The target is RPABC3, a subunit shared by RNA polymerases I, II and III, here from Cuscuta sect. Cleistogrammica.

Target sequence: MSNIVFDETFKIVGIDVDGKIYDKVSRIDAKGEDGITDMVLDINSEIYPVFVNKLYRMVLSRTLDLGGSDNHPEGKTISLADKFEYIMHGLLYKVAEESSKVAVYISFGGLQLKLCSAPLNMSKFKLDQRLFLLLRKI

The starting design is a 92-residue minibinder: MELRRITLKEAAELWEELSRLFRDEDDPRHRGIAMAYVIDPETGEGVALFMAYSEEAFEKILEALAERGLEIKSVSYNPDMGAYDVIVPAKN

A model of the two together, with the target as the first chain:
Amino acid sequence: MSNIVFDETFKIVGIDVDGKIYDKVSRIDAKGEDGITDMVLDINSEIYPVFVNKLYRMVLSRTLDLGGSDNHPEGKTISLADKFEYIMHGLLYKVAEESSKVAVYISFGGLQLKLCSAPLNMSKFKLDQRLFLLLRKI
Amino acid sequence: MELRRITLKEAAELWEELSRLFRDEDDPRHRGIAMAYVIDPETGEGVALFMAYSEEAFEKILEALAERGLEIKSVSYNPDMGAYDVIVPAKN
């Protein structure tokens, strides 16, 4: 069993395409390599610059630990964050049906994520769920 | 007292604790406190960023960091977001 709710590789296809609204924060448009997932995500691009046409792995997880109850004999836990570069923590506040897809909306203290994919890919999301977003370049 | 670097677990716990004070239960889009954590996975070093959307939230973040002996790298105001950006050195 995994605390990972969503895990996909994305290509960034646009940054601030409707014009730059905020200093230090960018709204990115990305498409999943699965051919069906769309993501619109606000990030602090001053501390984590991202680039169009580059690939990023994005994970949404309930915890920072790998695979649930990971205990080592010496008491150390391998953190999911050990594999990633940019992390935010937020709250899933809306689930909506859009045509034949499901969209979820997560707020990271005001920074927004909209993630839209096939219903089978979205089955682990629950309203009012707290999630970590983890991002790294590939 | 020696100042120390924040871990991701601490940053997440601090965000959860403080964001409850500034959350609008009727509007989950409400801008209270945001947290982002950037780390270099090879060195284990980076920063935690707290974005506070009010002077009260900003003061609570500073107080909480001081209580925990955490170092502050920089503080700045972002007028476009209406946010105080507090950057804390981090390690994993």

The site centres on the target strand from Glu85 to His89, which pairs with the binder's first strand through backbone hydrogen bonds. Target Ile47, Tyr48, Tyr86 and Met88 offer a largely hydrophobic surface, while target Leu64, Ile87, Arg130 and Phe132 meet the binder's first helix. Target loops around Tyr22 and Gly109 extend the site.

All structures and binding outcomes described here are computational predictions, not measurements. Each variant is compared with the parent sequence, the best design up to that point, and residues belong to the binder unless identified as the target's.

## Variant 1: E25P

E25P is predicted to strengthen binding and gives the new parent sequence. Neither residue makes lasting contact with the target, but nearby Arg29 gains a salt bridge to target Asp42 and a hydrogen bond to the backbone of target Gly110, while approaching the like charge of target Arg27. Proline may act indirectly, by restricting the loop's shape.

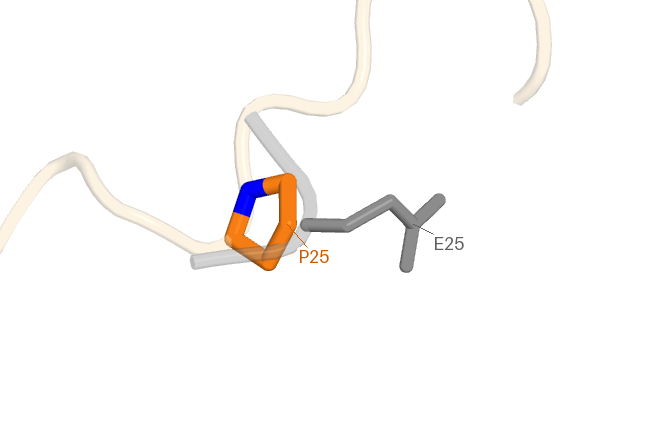
E25P, with the old side chain gray and the new one orange; target residues, blue in other close-ups, are too distant to appear. Each close-up shows one of several predicted models, with close polar atoms joined by dashes; the text counts only contacts that most of the models share.

## Variant 2: E16D

Predicted affinity is essentially unchanged by E16D, which is not kept. Both acids only graze target Arg130 from the first helix, so shortening the side chain probably has little to disturb.

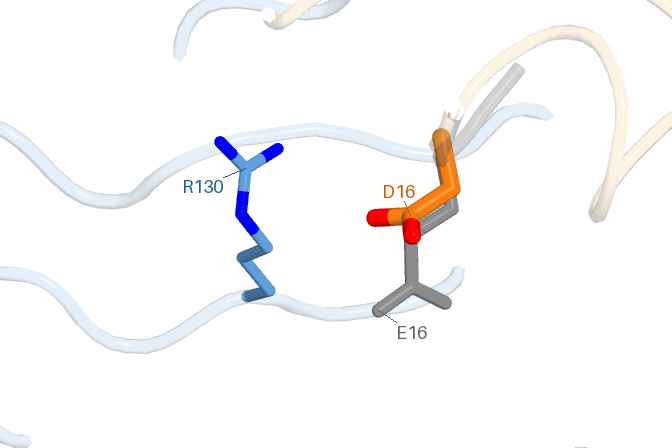
E16D beside target Arg130.

## Variant 3: I33V + I39Q

With I33V + I39Q, predicted affinity rises, and both mutations are carried forward. Gln39 preserves the strand pairing with target Glu85, rests against that residue, and adds hydrogen bonds to the backbone of target Ala81 and Phe84. Loop position 33 remains marginal to target Gly109. The glutamine amide, which can bond where isoleucine cannot, is the likelier contributor, though this variant does not separate the two.

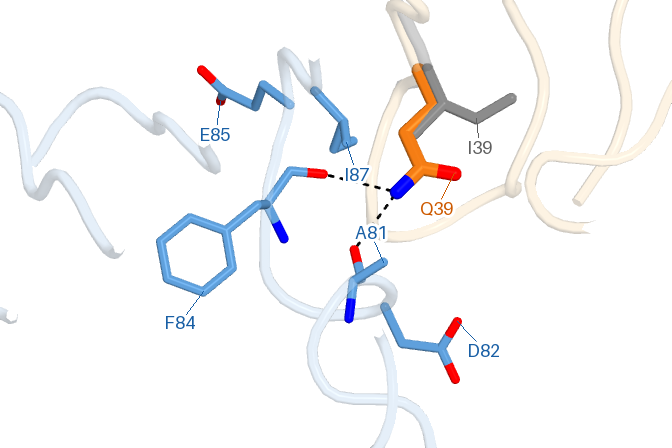
I39Q among target Ala81, Asp82, Phe84, Glu85 and Ile87.

## Variant 4: E16D

On the updated parent sequence, E16D is predicted to bind about equally well and is set aside. Glu16 now both lies against target Arg130 and forms a salt bridge with it. Aspartate keeps only the bridge, suggesting that the packing adds little.

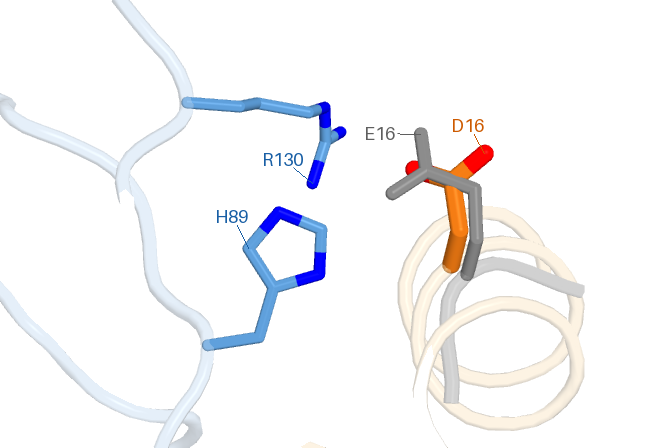
E16D with target His89 and Arg130.

## Variant 5: H30I + I87Y

H30I + I87Y underperforms in silico and is dropped. His30 lies against target Tyr93 and hydrogen-bonds through its backbone to target Ser107; isoleucine does neither, and neighbouring Arg29 also loses hydrogen bonds. On the fourth strand, Tyr87 gains bonds to target Lys24 and Glu46. Disturbance of the loop plausibly outweighs that gain, although neither mutation is tested alone.

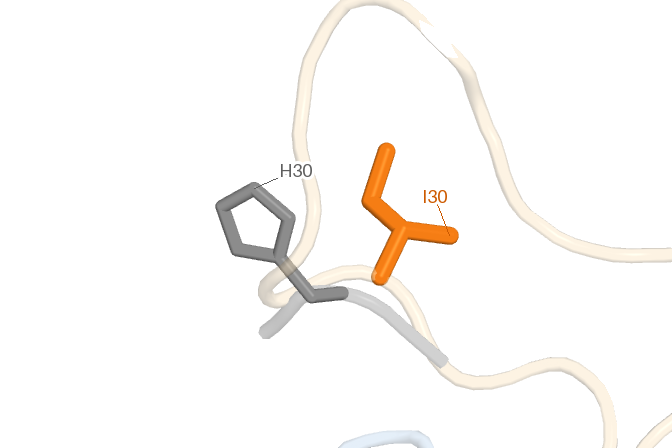
H30I, with the old binder overlaid on the new pose and no target residue near enough to draw.

## Variant 6: R29Q + Y37F

R29Q + Y37F leaves predicted affinity level, so the parent sequence stays. Gln29 loses hydrogen bonds to target Tyr22 and Gly110 but keeps those from its backbone to target Ser107 and Gln112. Phe37 maintains strand pairing with target Ile87 and leans against it. Neither the arginine's charge nor the tyrosine's hydroxyl appears essential.

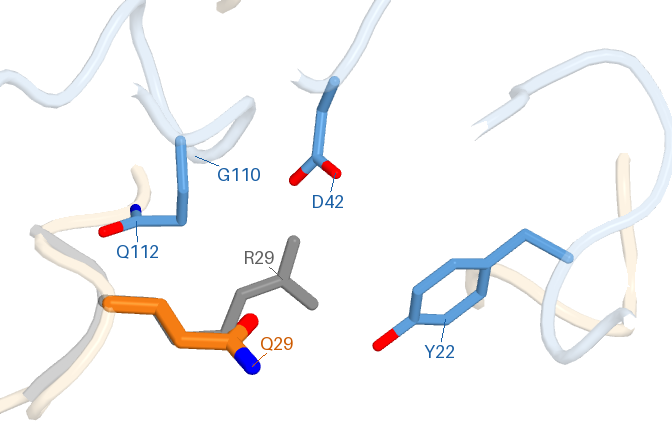
R29Q near target Tyr22, Asp42, Gly110 and Gln112.

## Variant 7: V33I + N78L

Little change in affinity is expected from V33I + N78L, and it is not retained. Position 33 still only skims target Gly109. On the third strand, Leu78 trades a hydrogen bond to the backbone of target Asp23 for packing against target Lys24, possibly an even exchange.

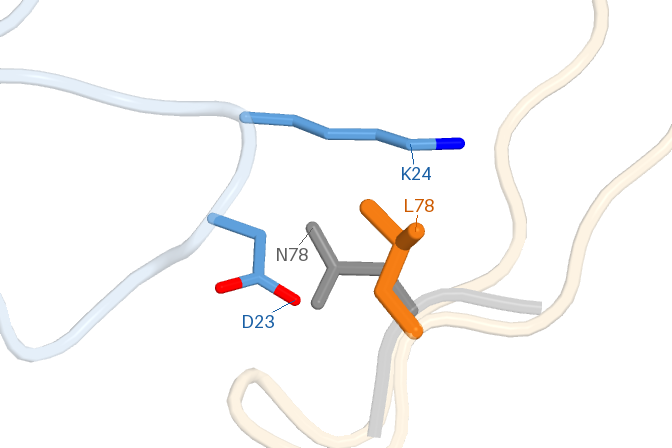
N78L beside target Asp23 and Lys24.

## Variant 8: R29K + Y37G

R29K + Y37G is predicted to weaken binding and is discarded. Lys29 keeps the arginine's hydrogen bonds except that to target Gly110. Gly37 still pairs with target Ile87, but Leu8 loses contact with target Leu64. Since position 29 tolerated glutamine, suspicion falls on glycine, which could loosen the strand and remove support for its neighbours.

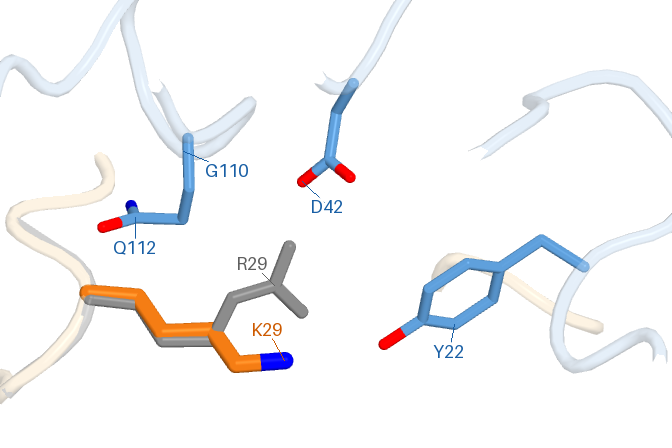
R29K with target Tyr22, Asp42, Gly110 and Gln112.

## Variant 9: K9E

K9E matches the parent sequence in silico and is not adopted. Neither side chain engages the target steadily from this helix position, which probably explains why reversing the charge matters so little.

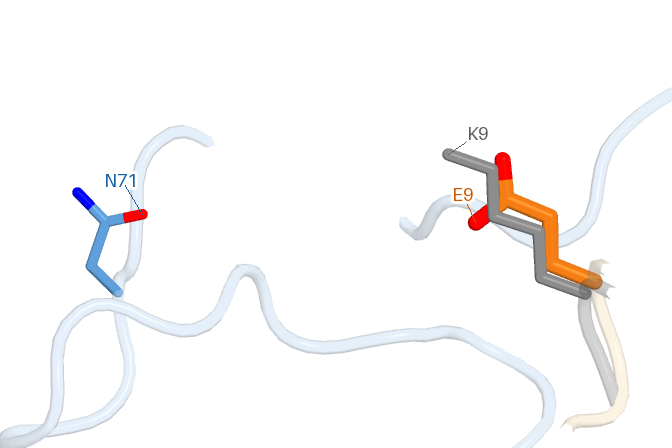
K9E near target Asn71.

## Variant 10: Q39I + D80S

Predicted affinity holds steady with Q39I + D80S, leaving the parent sequence in place. Ser80 reproduces the aspartate's loop contacts with target Tyr22 and Asp23. Ile39 keeps the strand pairing but loses the bonds to target Ala81 and Phe84. That cautions against crediting Gln39 alone for variant 3, unless serine compensates here.

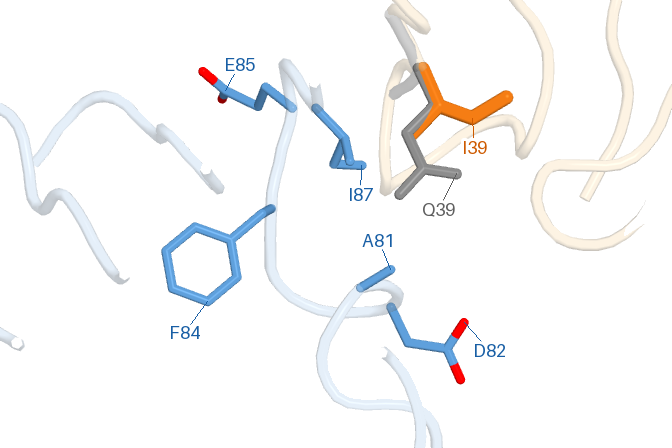
Q39I among target Ala81, Asp82, Phe84, Glu85 and Ile87.

## Variant 11: E16I + A36V

E16I + A36V is predicted to bind neither better nor worse and is not kept. On the first strand, Val36 reaches target Ile47 as well as target Tyr86 and Met88, which alanine already touches. Ile16 gives up the salt bridge to target Arg130 and settles against target His89. A gain and a loss may cancel, or both may be small.

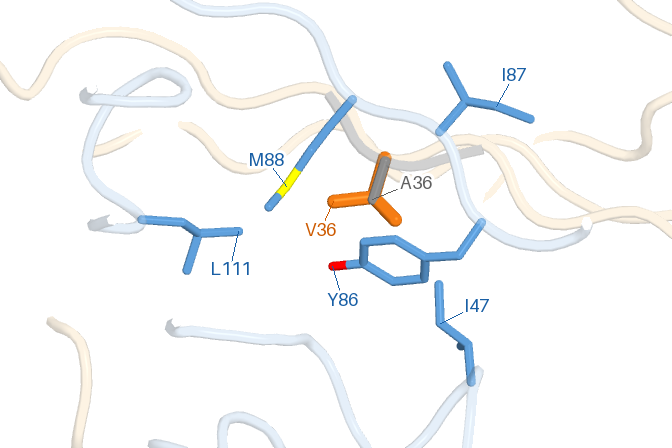
A36V facing target Ile47, Tyr86, Ile87, Met88 and Leu111.

## Variant 12: W15Q + A36V

W15Q + A36V is expected to enhance affinity, and both mutations enter the parent sequence. Val36 again adds target Ile47, its branched side chain suiting both a strand and a hydrophobic surface. In the helix, Gln15 replaces tryptophan's packing against target His89 and Gly90 with a hydrogen bond to that histidine's backbone. Tyr53 also gains a bond to target Gly109. Valine is never tested alone, so the credit belongs to the pair.

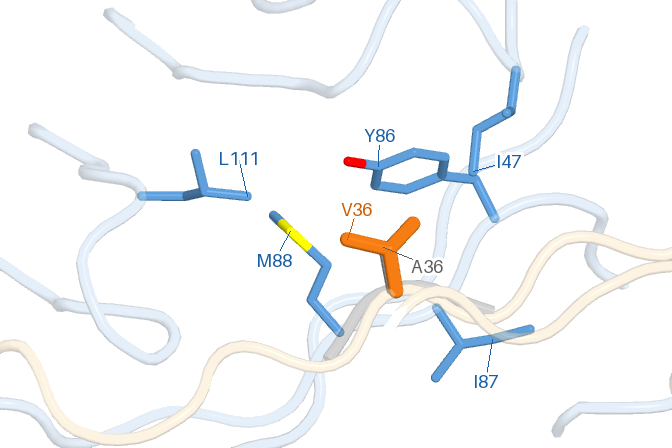
A36V surrounded by target Ile47, Tyr86, Ile87, Met88 and Leu111.

## Variant 13: E16D

In this background, E16D has no appreciable effect on predicted binding and is left out. Either acid forms the salt bridge to target Arg130, so side-chain length seems unimportant.

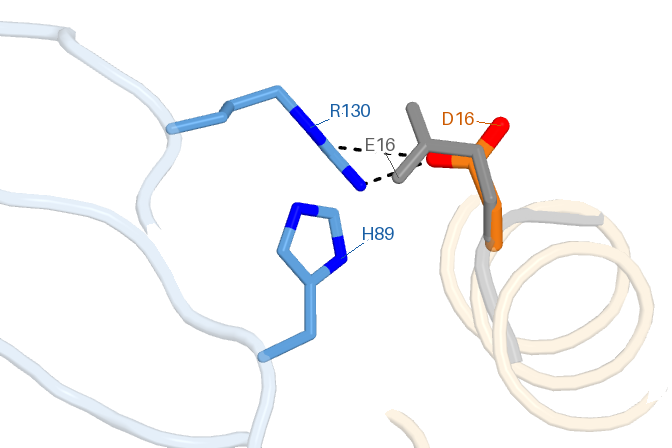
E16D alongside target His89 and Arg130.

## Variant 14: V33F + A34R

With V33F + A34R, predicted affinity falls sharply, and the pair is rejected. Phe33 loses valine's faint contact with target Gly109. Arg34, replacing an alanine that sits against the same glycine, bonds to its backbone and reaches target Leu111. However, Arg29 loses its backbone bonds to target Ser107 and Gln112, and His30 leaves target Tyr93. The added bulk probably displaces this binder loop.

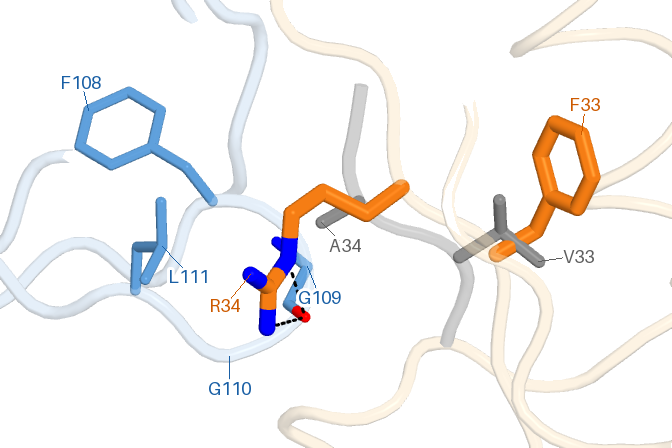
V33F + A34R against target Phe108, Gly109, Gly110 and Leu111.

## Variant 15: R23L + N78V

R23L + N78V performs on a par with the parent sequence in silico and is not retained. Leu23 removes a positive loop charge near target Arg130 but only brushes target Leu91. Val78, like leucine earlier, swaps the bond to target Asp23 for contact with target Lys24.

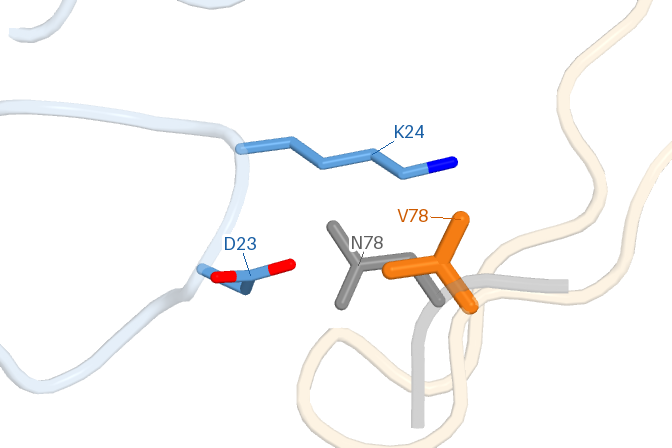
N78V beside target Asp23 and Lys24.

## Variant 16: R23D + D80S

R23D + D80S is expected to leave affinity much the same, so the parent sequence stands. Asp23 turns a like-charge encounter with target Arg130 into a salt bridge, while Ser80 preserves the contacts with target Tyr22 and Asp23. The contacts do not explain the lack of benefit.

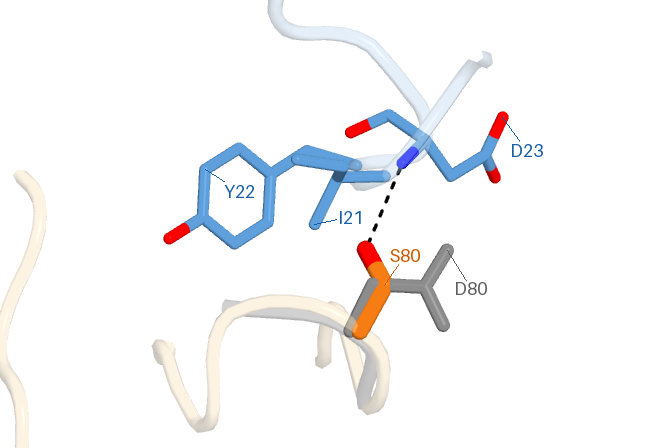
D80S near target Ile21, Tyr22 and Asp23.

## Variant 17: L8F + Y37E

L8F + Y37E is predicted to bind worse and is dropped. In the helix, Phe8 keeps leucine's contacts with target Leu64 and Ile87 and adds target Ala81. Glu37 retains the backbone pairing but loses tyrosine's packing against target Ile87. A charge beside this nonpolar patch is a plausible cost, though crowding by phenylalanine cannot be excluded.

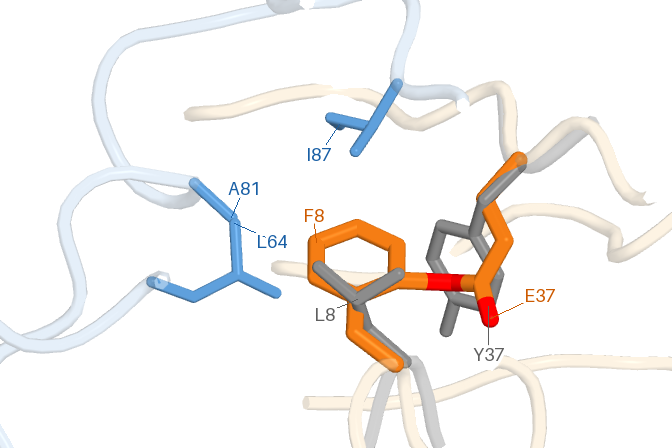
L8F + Y37E with target Leu64, Ala81 and Ile87.

## Variant 18: E16T

E16T makes no clear difference to predicted affinity and is not adopted. Threonine forfeits the salt bridge to target Arg130 and lightly touches target His89, to which Gln15 gains a hydrogen bond. The bridge appears dispensable here.

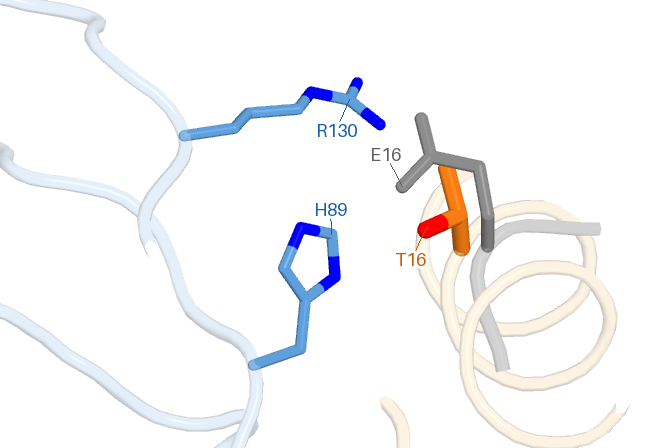
E16T near target His89 and Arg130.

## Variant 19: V38L + Q39P

V38L + Q39P is expected to reduce affinity and is discarded. Leu38 retains valine's contacts with target Ile47, Tyr48 and Tyr86. Pro39, lacking a backbone NH, loses the pairing with target Glu85, along with glutamine's bonds to target Ala81 and Phe84. Broken strand pairing is the likeliest cause, since isoleucine preserved it and was tolerated, but the larger leucine may contribute.

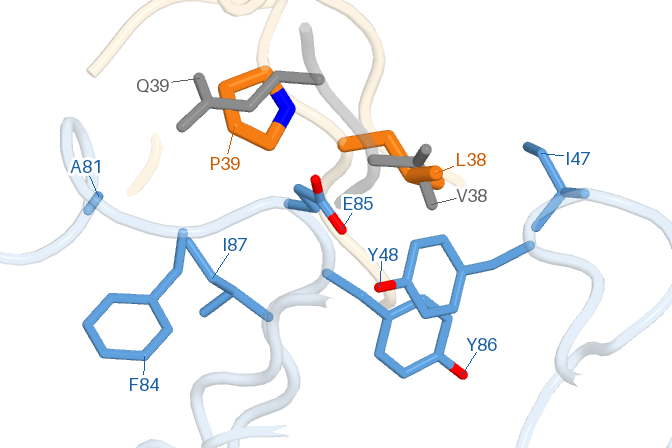
V38L + Q39P with target Ile47, Tyr48, Ala81, Phe84, Glu85, Tyr86 and Ile87.

## The final design and the target's preferences

The best design is variant 12, which carries W15Q + E25P + I33V + A36V + I39Q and is predicted to bind far better than the starting design.

Final sequence: MELRRITLKEAAELQEELSRLFRDPDDPRHRGVAMVYVQDPETGEGVALFMAYSEEAFEKILEALAERGLEIKSVSYNPDMGAYDVIVPAKN

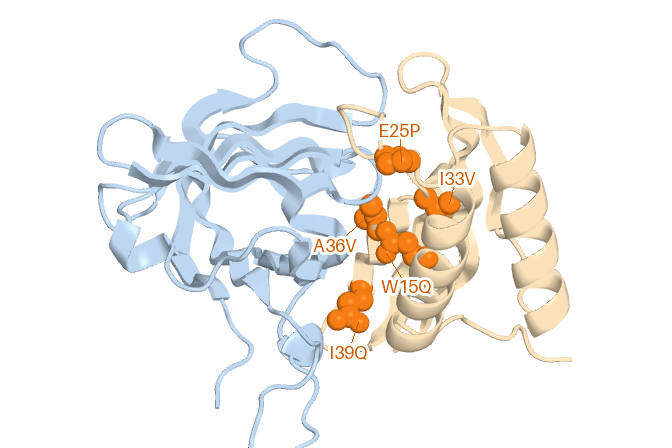
The final complex, with the target pale blue, the binder pale orange and side chains that differ from the start as orange spheres.

The predictions favor a binder strand whose positions 37 and 39 pair with the backbone of target Ile87 and Glu85. Compact hydrophobic residues at 36 and 38 suit the surface around target Ile47 and Tyr86, and an aromatic ring suits 37. Glutamines at 15 and 39 can reach target backbone groups, although their individual benefits remain unproven. The preceding loop appears to matter through its shape, with proline at 25, histidine at 30 and the backbone at 29 bonded to target Ser107 and Gln112.

Positions 9, 16, 23, 78 and 80 tolerate the substitutions tried, and charge pairing with target Arg130 offers little predicted gain. The changes to avoid, all inferred from paired mutations, are glycine or glutamate at 37, proline at 39, isoleucine at 30 and, above all, combined bulk at 33 and 34 beside target Gly109.